The surface this binder covers on its target, a tail terminator protein from Caudoviricetes, is a patchwork of strands, loops and helix. It offers two tryptophans, a run of small residues and several acidic side chains.

Target sequence: MGYNVEATAVEVTIPAAKLPEALAALKALNQRDDLKTGGSSTGEKWFAWMDPDYDKNLHTVEDIMQEVGFQDNEMTAEGFRLGWYDSKTGGEEHFLRALAPFVDEGSYVEWEGEDRAKWRNVFRGGEMLTQTGTVTYEED

Starting minibinder, 68 residues: RLTREEVEELFEEHGEEGSEGLFYVFLMLVRSFVPPSLRGRYYQIFKRLPDDEQEAFVRAFADAVLFQ

Predicted starting complex, target first:
């Protein structure tokens, strides 16, 4: 049974000059078995819904983030722009956190879970911060 | 490449472990029969299926690749 999440707003960009290092960081993440939730009886481990060898088979930030679940990602001469996400949750937070040193300052993703939970990832100072959202109603 | 017998064993061992078990069977099939550059597209198809349609999908996929 999966938990669905939707990125209700996405403003994440990486300058072209930083893409080689960003790619290396995403590939290095495949060494972090402690962050993986998929696994076999033979001991192989993987990030949910992803190939265990994604780091060997994929060669761009765009392709890796597509396999994570981000769709309609854009690659231009200026850099990479993260696309939308509306599917089961998996390891996406770990991949976003791995990108944090390379994303443009003030980049963010706003999330809503299928249970109406709201949170936001904000990228500041090379780190990813997570903010919890609440709904309030004001009386005039 | 996986044989029919190996695929049957994967289903017997993992096919009743819910979505995680079905994904493992699918992963083994995709690694055996799908070029690396296309595999992610197949994983996203599986991921977006309703849970109760996953087994039928993986079995149909297995039948298709084993008959080629």
């Amino acid at each position: 049974m999966g938990y669905n999440v939707e990125a209700t707003a996405v403003e994440v960009t990486i300058p072209a000059a930083k893409l080689p290092e960003a790619l290396a960081a995403l590939k290095a993440l495949n060494q972090r078995d402690d962050l993986k939730t998929g696994g076999s009886s033979t001991g192989e481990k993987w990030f949910a819904w992803m190939d265990p060898d994604y780091d060997k088979n994929l060669h761009t930030v765009e392709d890796i983030m597509q396999e994570v679940g981000f769709q309609d990602n854009e690659m231009t001469a200026e850099g990479f722009r993260l696309g939308w996400y509306d599917s089961k949750t998996g390891g996406e937070e770990h991949f976003l956190r791995a990108l944090a040193p390379f994303v443009d300052e003030g980049s963010y993703v706003e999330w809503e879970g299928e249970d109406r939970a709201k949170w936001r990832n904000v990228f500041r100072g090379g780190e990813m911060l997570t903010q919890t959202g609440t709904v309030t109603y004001e009386e005039d | 490449r996986l044989t029919r017998e190996e695929v049957e064993e994967l289903f017997e061992e993992h096919g009743e472990e819910g979505s995680e078990g079905l994904f493992y069977v699918f992963l083994m099939l995709v690694r055996s029969f799908v070029p690396p550059s296309l595999r992610g597209r197949y994983y996203q198809i599986f991921k977006r299926l309703p849970d109760d349609e996953q087994e039928a999908f993986v079995r149909a996929f297995a039948d298709a690749v084993l008959f080629q």

Every structure here, and every verdict on whether a mutation helps, hurts or changes nothing, is computed rather than measured. Residues belong to the binder unless marked as the target's.

At the start, F23, Y24 and L27 on helix 2 gather around target W46, while F23 joins helix 3's F46 and K47 against target W49. R31 and R39 pair with the target's acids. Each round mutates the parent sequence, meaning the best design so far, and is compared with it.

Q: What does F23I+L27G+F46G+K47I do?

A: It is predicted to weaken binding greatly, and no reliable complex emerges. All four original side chains touch a target tryptophan, and K47 also makes hydrogen bonds. Glycine offers no side chain to pack, and isoleucine cannot replace lysine's polar tip.

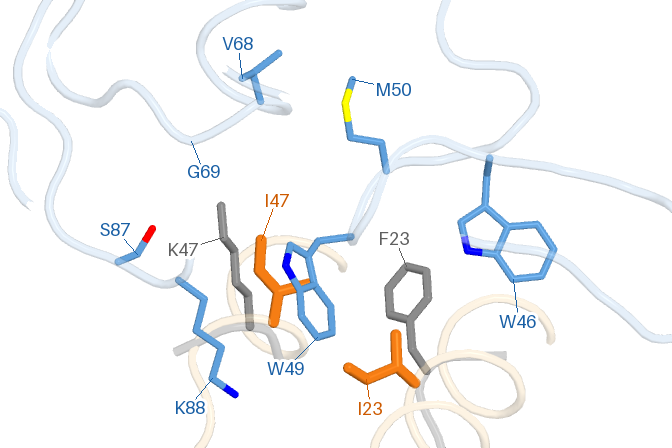
K47I and F23I, overlaid on the parent's pose near target W46, W49 and K88, with old side chains gray, new ones orange and target residues blue. Each close-up shows one of several predicted models, with close polar atoms joined by dashes; the text counts only contacts that most of the models share.

Q: How about E20D, on helix 2?

A: This is a poorer predicted binder. E20 grazes target T37, whereas the shorter aspartate grazes target G39 and W46, and R31 gains a salt bridge to target D51. These contacts don't explain the decline.

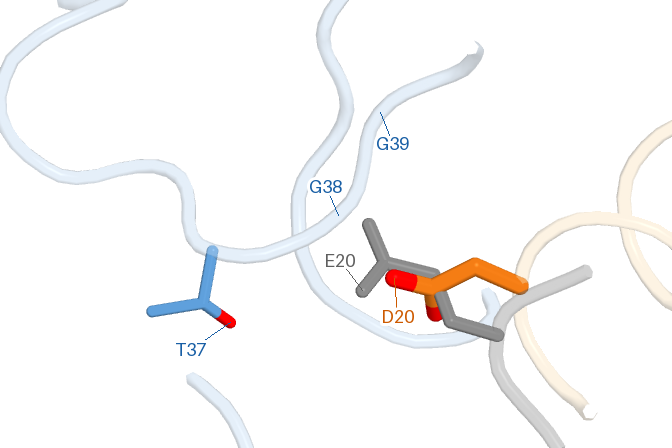
E20D beside target T37, G38 and G39.

Q: What comes of E20Q+Y24I+R31K+L49I?

A: Predicted binding weakens sharply, leaving the binder's placement uncertain. E20 and L49 hardly reach the target, but Y24 rests on target S40 and W46, and R31 bridges target E44 and D53. Losing the ring or arginine's broad charged group may be responsible.

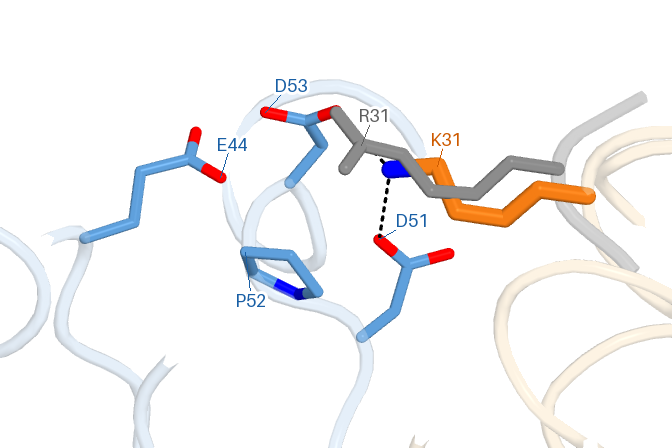
R31K near target E44 and D53.

Q: And F23A+P36I+F46I+D51L?

A: The result is a much poorer predicted binder with no dependable pose. Both phenylalanine rings on target W49 disappear, the proline against target N57 is replaced, and leucine cannot keep binder D51's salt bridge to target K88.

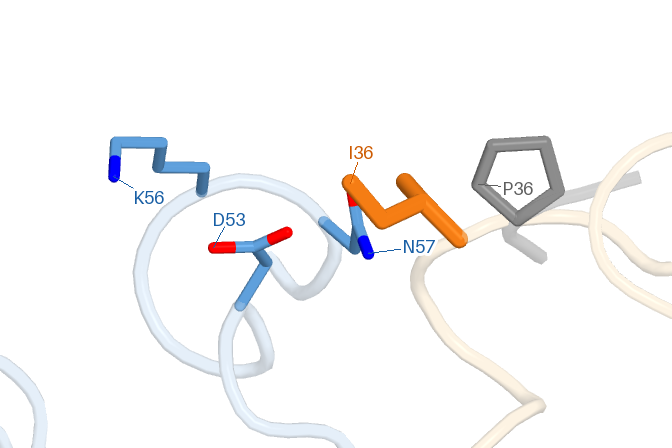
P36I, superimposed on the parent's pose, near target D53, K56 and N57.

Q: How does E20I+L27V+R39N+F46I fare?

A: It is predicted to weaken binding severely, and the model cannot place it confidently. Valine shortens the side chain lying on target W46 and P52, asparagine removes the charge paired with target D51, and target W49 loses an aromatic partner. Any of these could contribute.

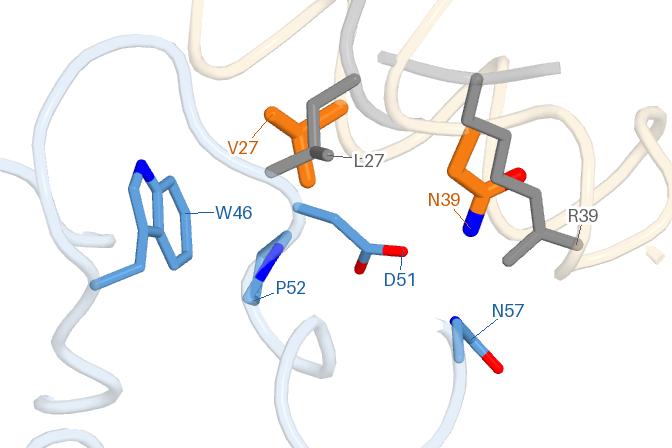
L27V and R39N with target W46, D51, P52 and N57.

Q: What happens with F23N+R31S+D51M+Q54R?

A: Modelled binding is far weaker, with no trustworthy arrangement to inspect. A small polar residue replaces the ring touching both target tryptophans, while binder R31 and D51 give up the charges behind their salt bridges.

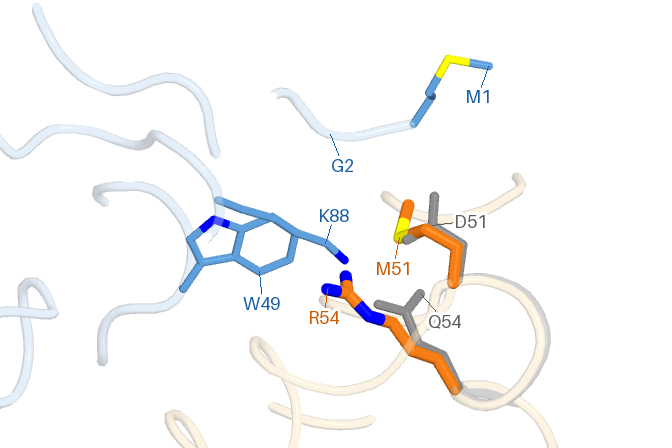
D51M and Q54R, laid onto the parent's pose, near target M1, W49 and K88.

Q: Where does E20D+L27I+M28Q+D51T lead?

A: To a far better predicted binder, which becomes the parent sequence. D20 now packs against target G39 and W46, I27 keeps leucine's contacts with target W46 and P52, and Q28 just reaches target E44. T51, on helix 4, trades the salt bridge to target K88 for a brush with target M1.

Elsewhere, E17 gains a hydrogen bond to target S41, Y24 reaches target T42 and Y43 meets target P52, though Y43 and K47 lose some hydrogen bonding. A closer fit along the target's run of small residues may explain the gain. No single mutation can take credit, and E20D alone was unfavorable.

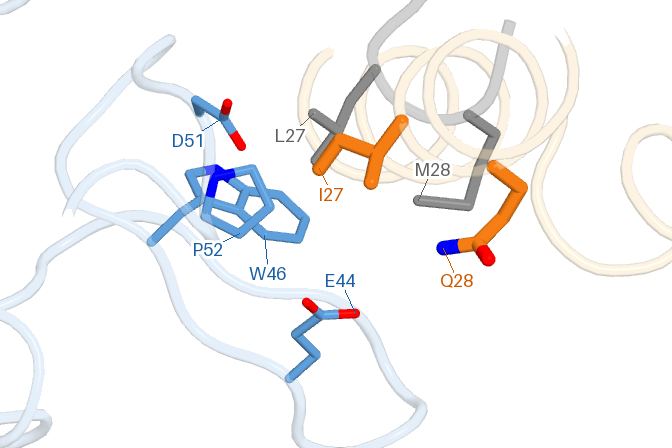
L27I and M28Q beside target E44, W46 and P52.

Q: What is the effect of R39M, on helix 3?

A: It is predicted to weaken binding substantially. In this parent, R39 only skims target D51 and N57, and methionine still skims the former. However, Y24, P36 and Y43 each lose a packing contact, even as K47 gains contacts. A positive charge near target D51 may matter without a steady salt bridge.

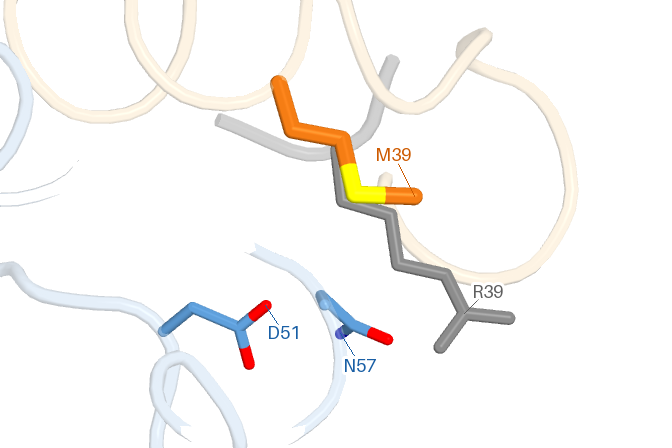
R39M next to target D51 and N57.

Q: How about D20I+I27W+P36H+Y43K?

A: This round gives a much poorer predicted binder that finds no convincing pose. Tryptophan may be too bulky for I27's place on target W46 and P52. The variant also replaces D20 against target G39 and the tyrosine ring on target D51 and P52.

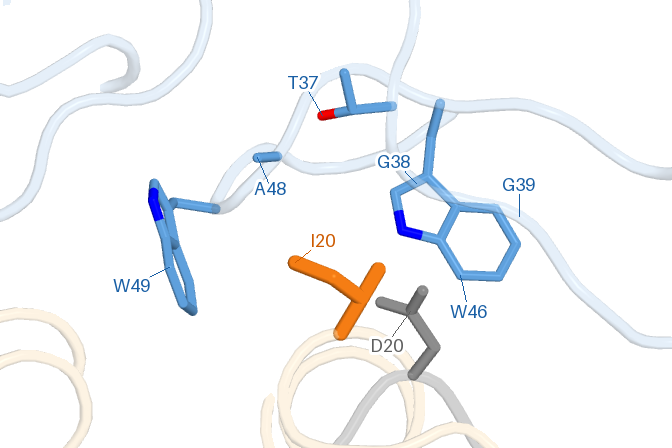
D20I near target G39, W46 and W49.

Q: What does E9R do on helix 1?

A: Predicted binding is essentially unchanged, and the parent sequence stays. Neither side chain makes steady contact with the target, which probably explains why reversing the charge is tolerated. P36 loses its contact with target N57 at little apparent cost.

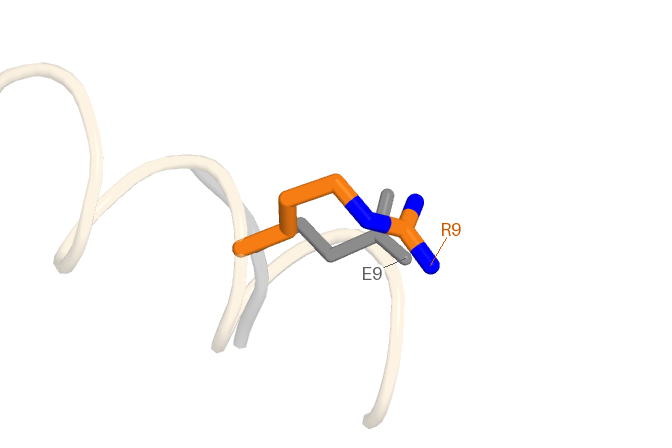
E9R, with no target residue close enough to draw.

Q: And H14Y+D20N+G40Q+L49F?

A: Together they are predicted to weaken binding greatly, and the complex becomes uncertain. H14, G40 and L49 touch the target only lightly, so larger replacements might crowd it. Asparagine also removes D20's charge beside target G39 and W46.

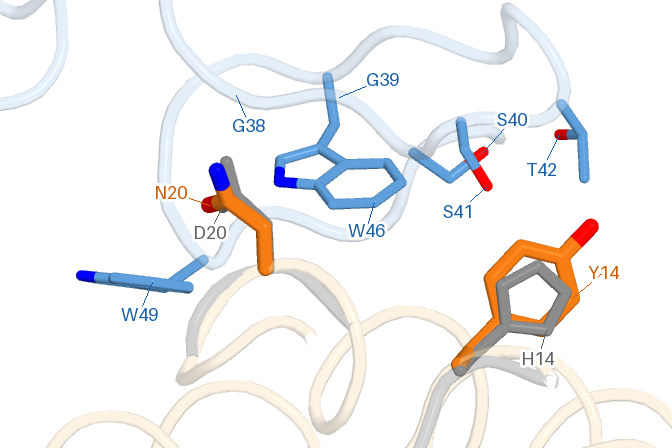
D20N and H14Y, overlaid on the parent's pose, near target G39, S41, T42 and W46.

Q: What follows from E17A+I27A+F46G+K47N?

A: A far poorer predicted binder, without a reliable docking position. Every side chain shrinks. That plausibly costs E17's hydrogen bond to target S41, K47's to target V68 and S87, and packing on both tryptophans.

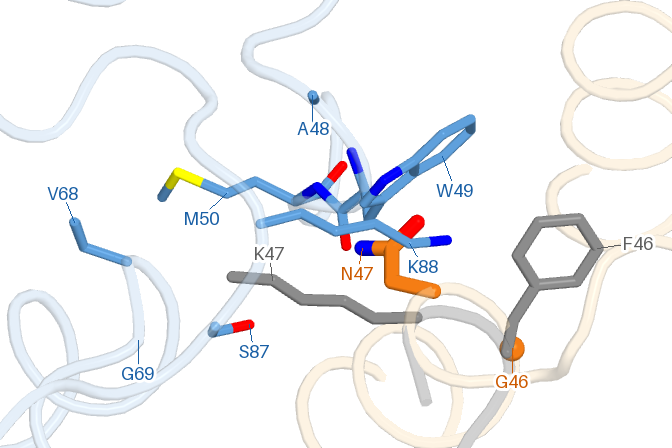
K47N and F46G, placed on the parent's pose, near target W49, V68 and S87.

Q: How does H14S+F23V+Y24T+I27W turn out?

A: Expected binding drops steeply, and no pose is well supported. Two rings that cover target W46 become small branched residues, which also suit a helix less well. Adding a ring at position 27 evidently does not compensate.

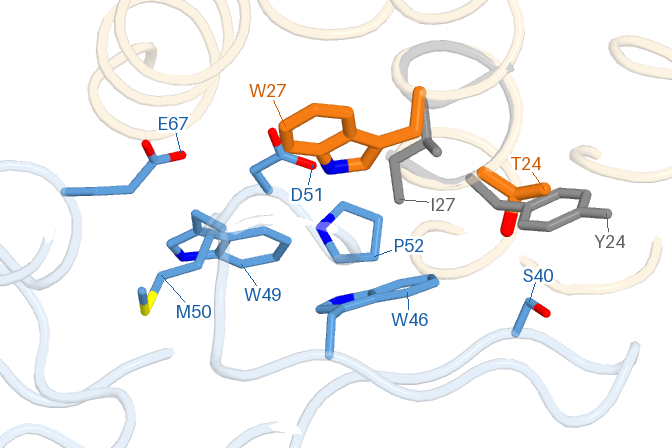
Y24T and I27W, superimposed on the parent's pose, near target S40, W46 and P52.

Q: What about D20E+V25I+F26L+V34M?

A: This set is predicted to weaken binding considerably. Positions 25, 26 and 34 have no steady target contact before or after. Glutamate abandons D20's packing on target G39 and W46 and merely grazes target G38. Although R31 and K47 gain contacts, E17 and Y24 let go of target S41 and T42, suggesting that this edge loosens.

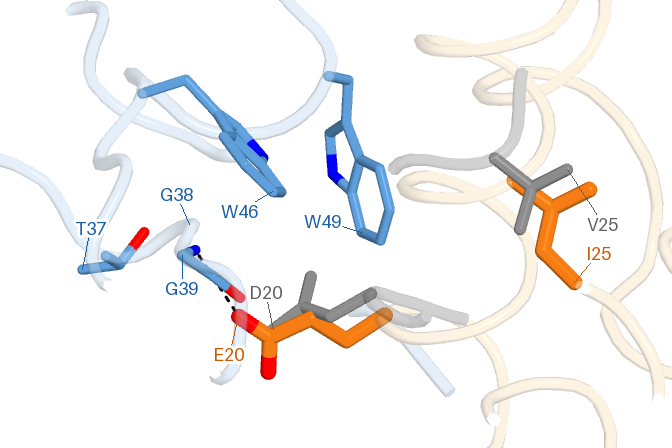
D20E and V25I with target G38, G39 and W46.

Q: What comes of D20S+Y24M+R31D+Y43F?

A: It makes a much poorer predicted binder with no settled pose. R31D puts an acid where arginine paired with target E44 and D53, so repulsion is likely. D20 and Y24, both lying on target W46, change as well, and the ring on target D51 and P52 loses its hydroxyl group.

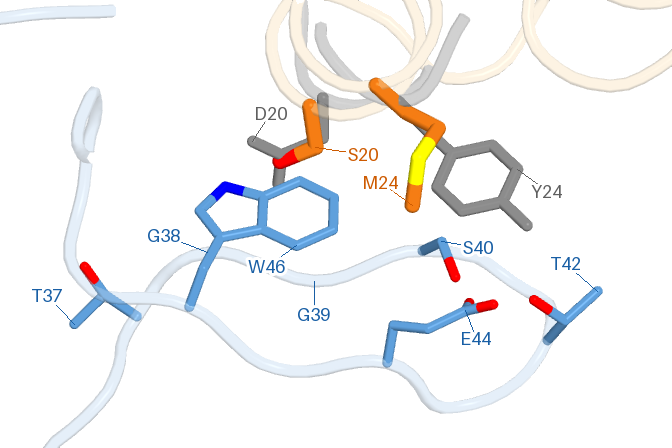
Y24M and D20S near target G39, S40, T42 and W46.

Q: What does G40A do on helix 3?

A: It is predicted to strengthen binding and joins the parent sequence. Glycine lightly touches target E67, and alanine also brushes target L58. Q44 gains a hydrogen bond to the side chain of target E67, while P36 leaves target N57. The added methyl group may fill a little space and steady the helix.

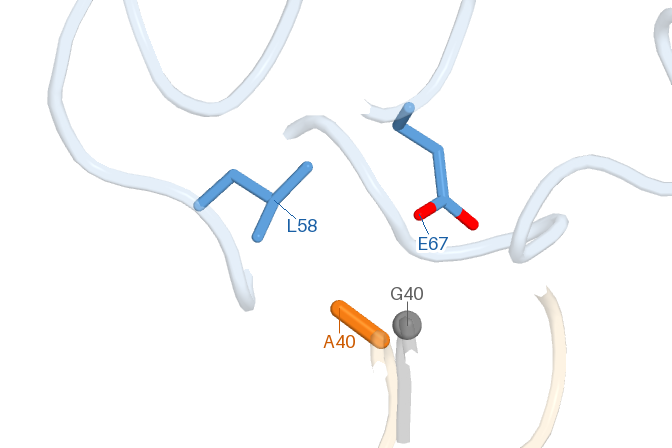
G40A beside target L58 and E67.

Q: How does F26L fare on helix 2?

A: It is predicted to weaken binding. Neither residue steadily touches the target, so the contacts offer no explanation. The ring may support the binder's own fold.

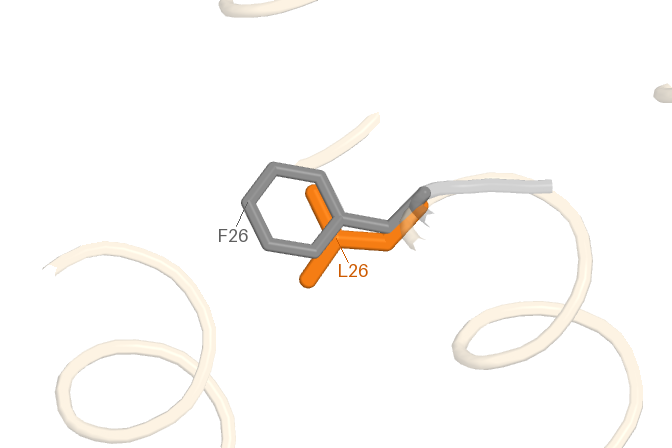
F26L, with no target residue near enough to show.

Q: What about D20E alone?

A: Predicted binding weakens greatly, and the binder can no longer be placed with confidence. The extra methylene may not fit where D20 meets target G39 and W46. Since glutamate was preferred in the starting design, this preference appears to depend on the surrounding sequence.

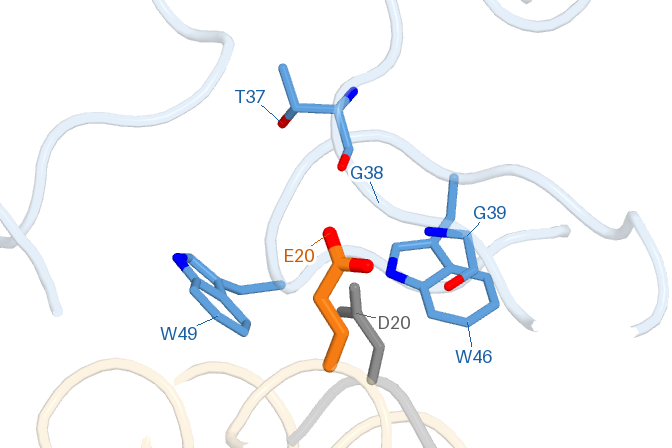
D20E near target G39, W46 and W49.

The best design carries E20D+L27I+M28Q+G40A+D51T and is a far better predicted binder than the start, with a confidently modelled interface.

Final sequence: RLTREEVEELFEEHGEEGSDGLFYVFIQLVRSFVPPSLRARYYQIFKRLPTDEQEAFVRAFADAVLFQ

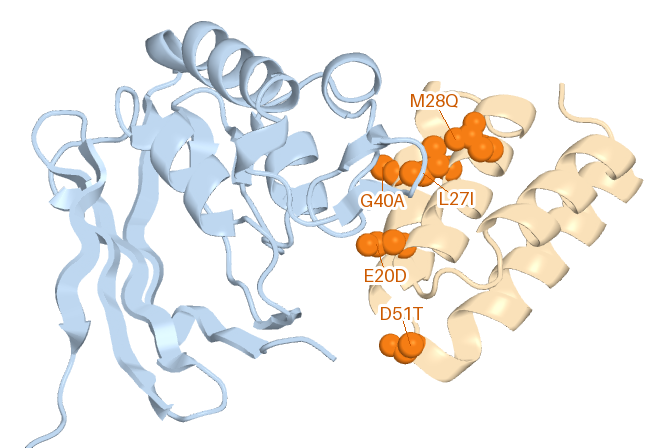
The final complex, with the target pale blue, the binder pale orange and side chains that differ from the start as orange spheres.

The predictions favor a hydrophobic cover for the target's tryptophans: aromatic F23 and Y24 with medium-sized I27 on target W46, and F23, F46 and K47 on target W49. Around it, R31 supplies positive charge for target E44 and D53, Y43 lies on target D51 and P52, H14 and E17 hydrogen-bond to target S41, and Q44 and K47 reach target E67 and V68. These positions were changed only in groups, or not at all, so their individual importance is inferred.

For single mutations, the predictions favor aspartate at 20 in the improved background, arginine at 39, alanine at 40 and phenylalanine at 26. Taken together, they argue against stripping rings from the tryptophan patch, removing positive charge opposite the target's acids, and assuming that a mutation behaves alike in every parent sequence.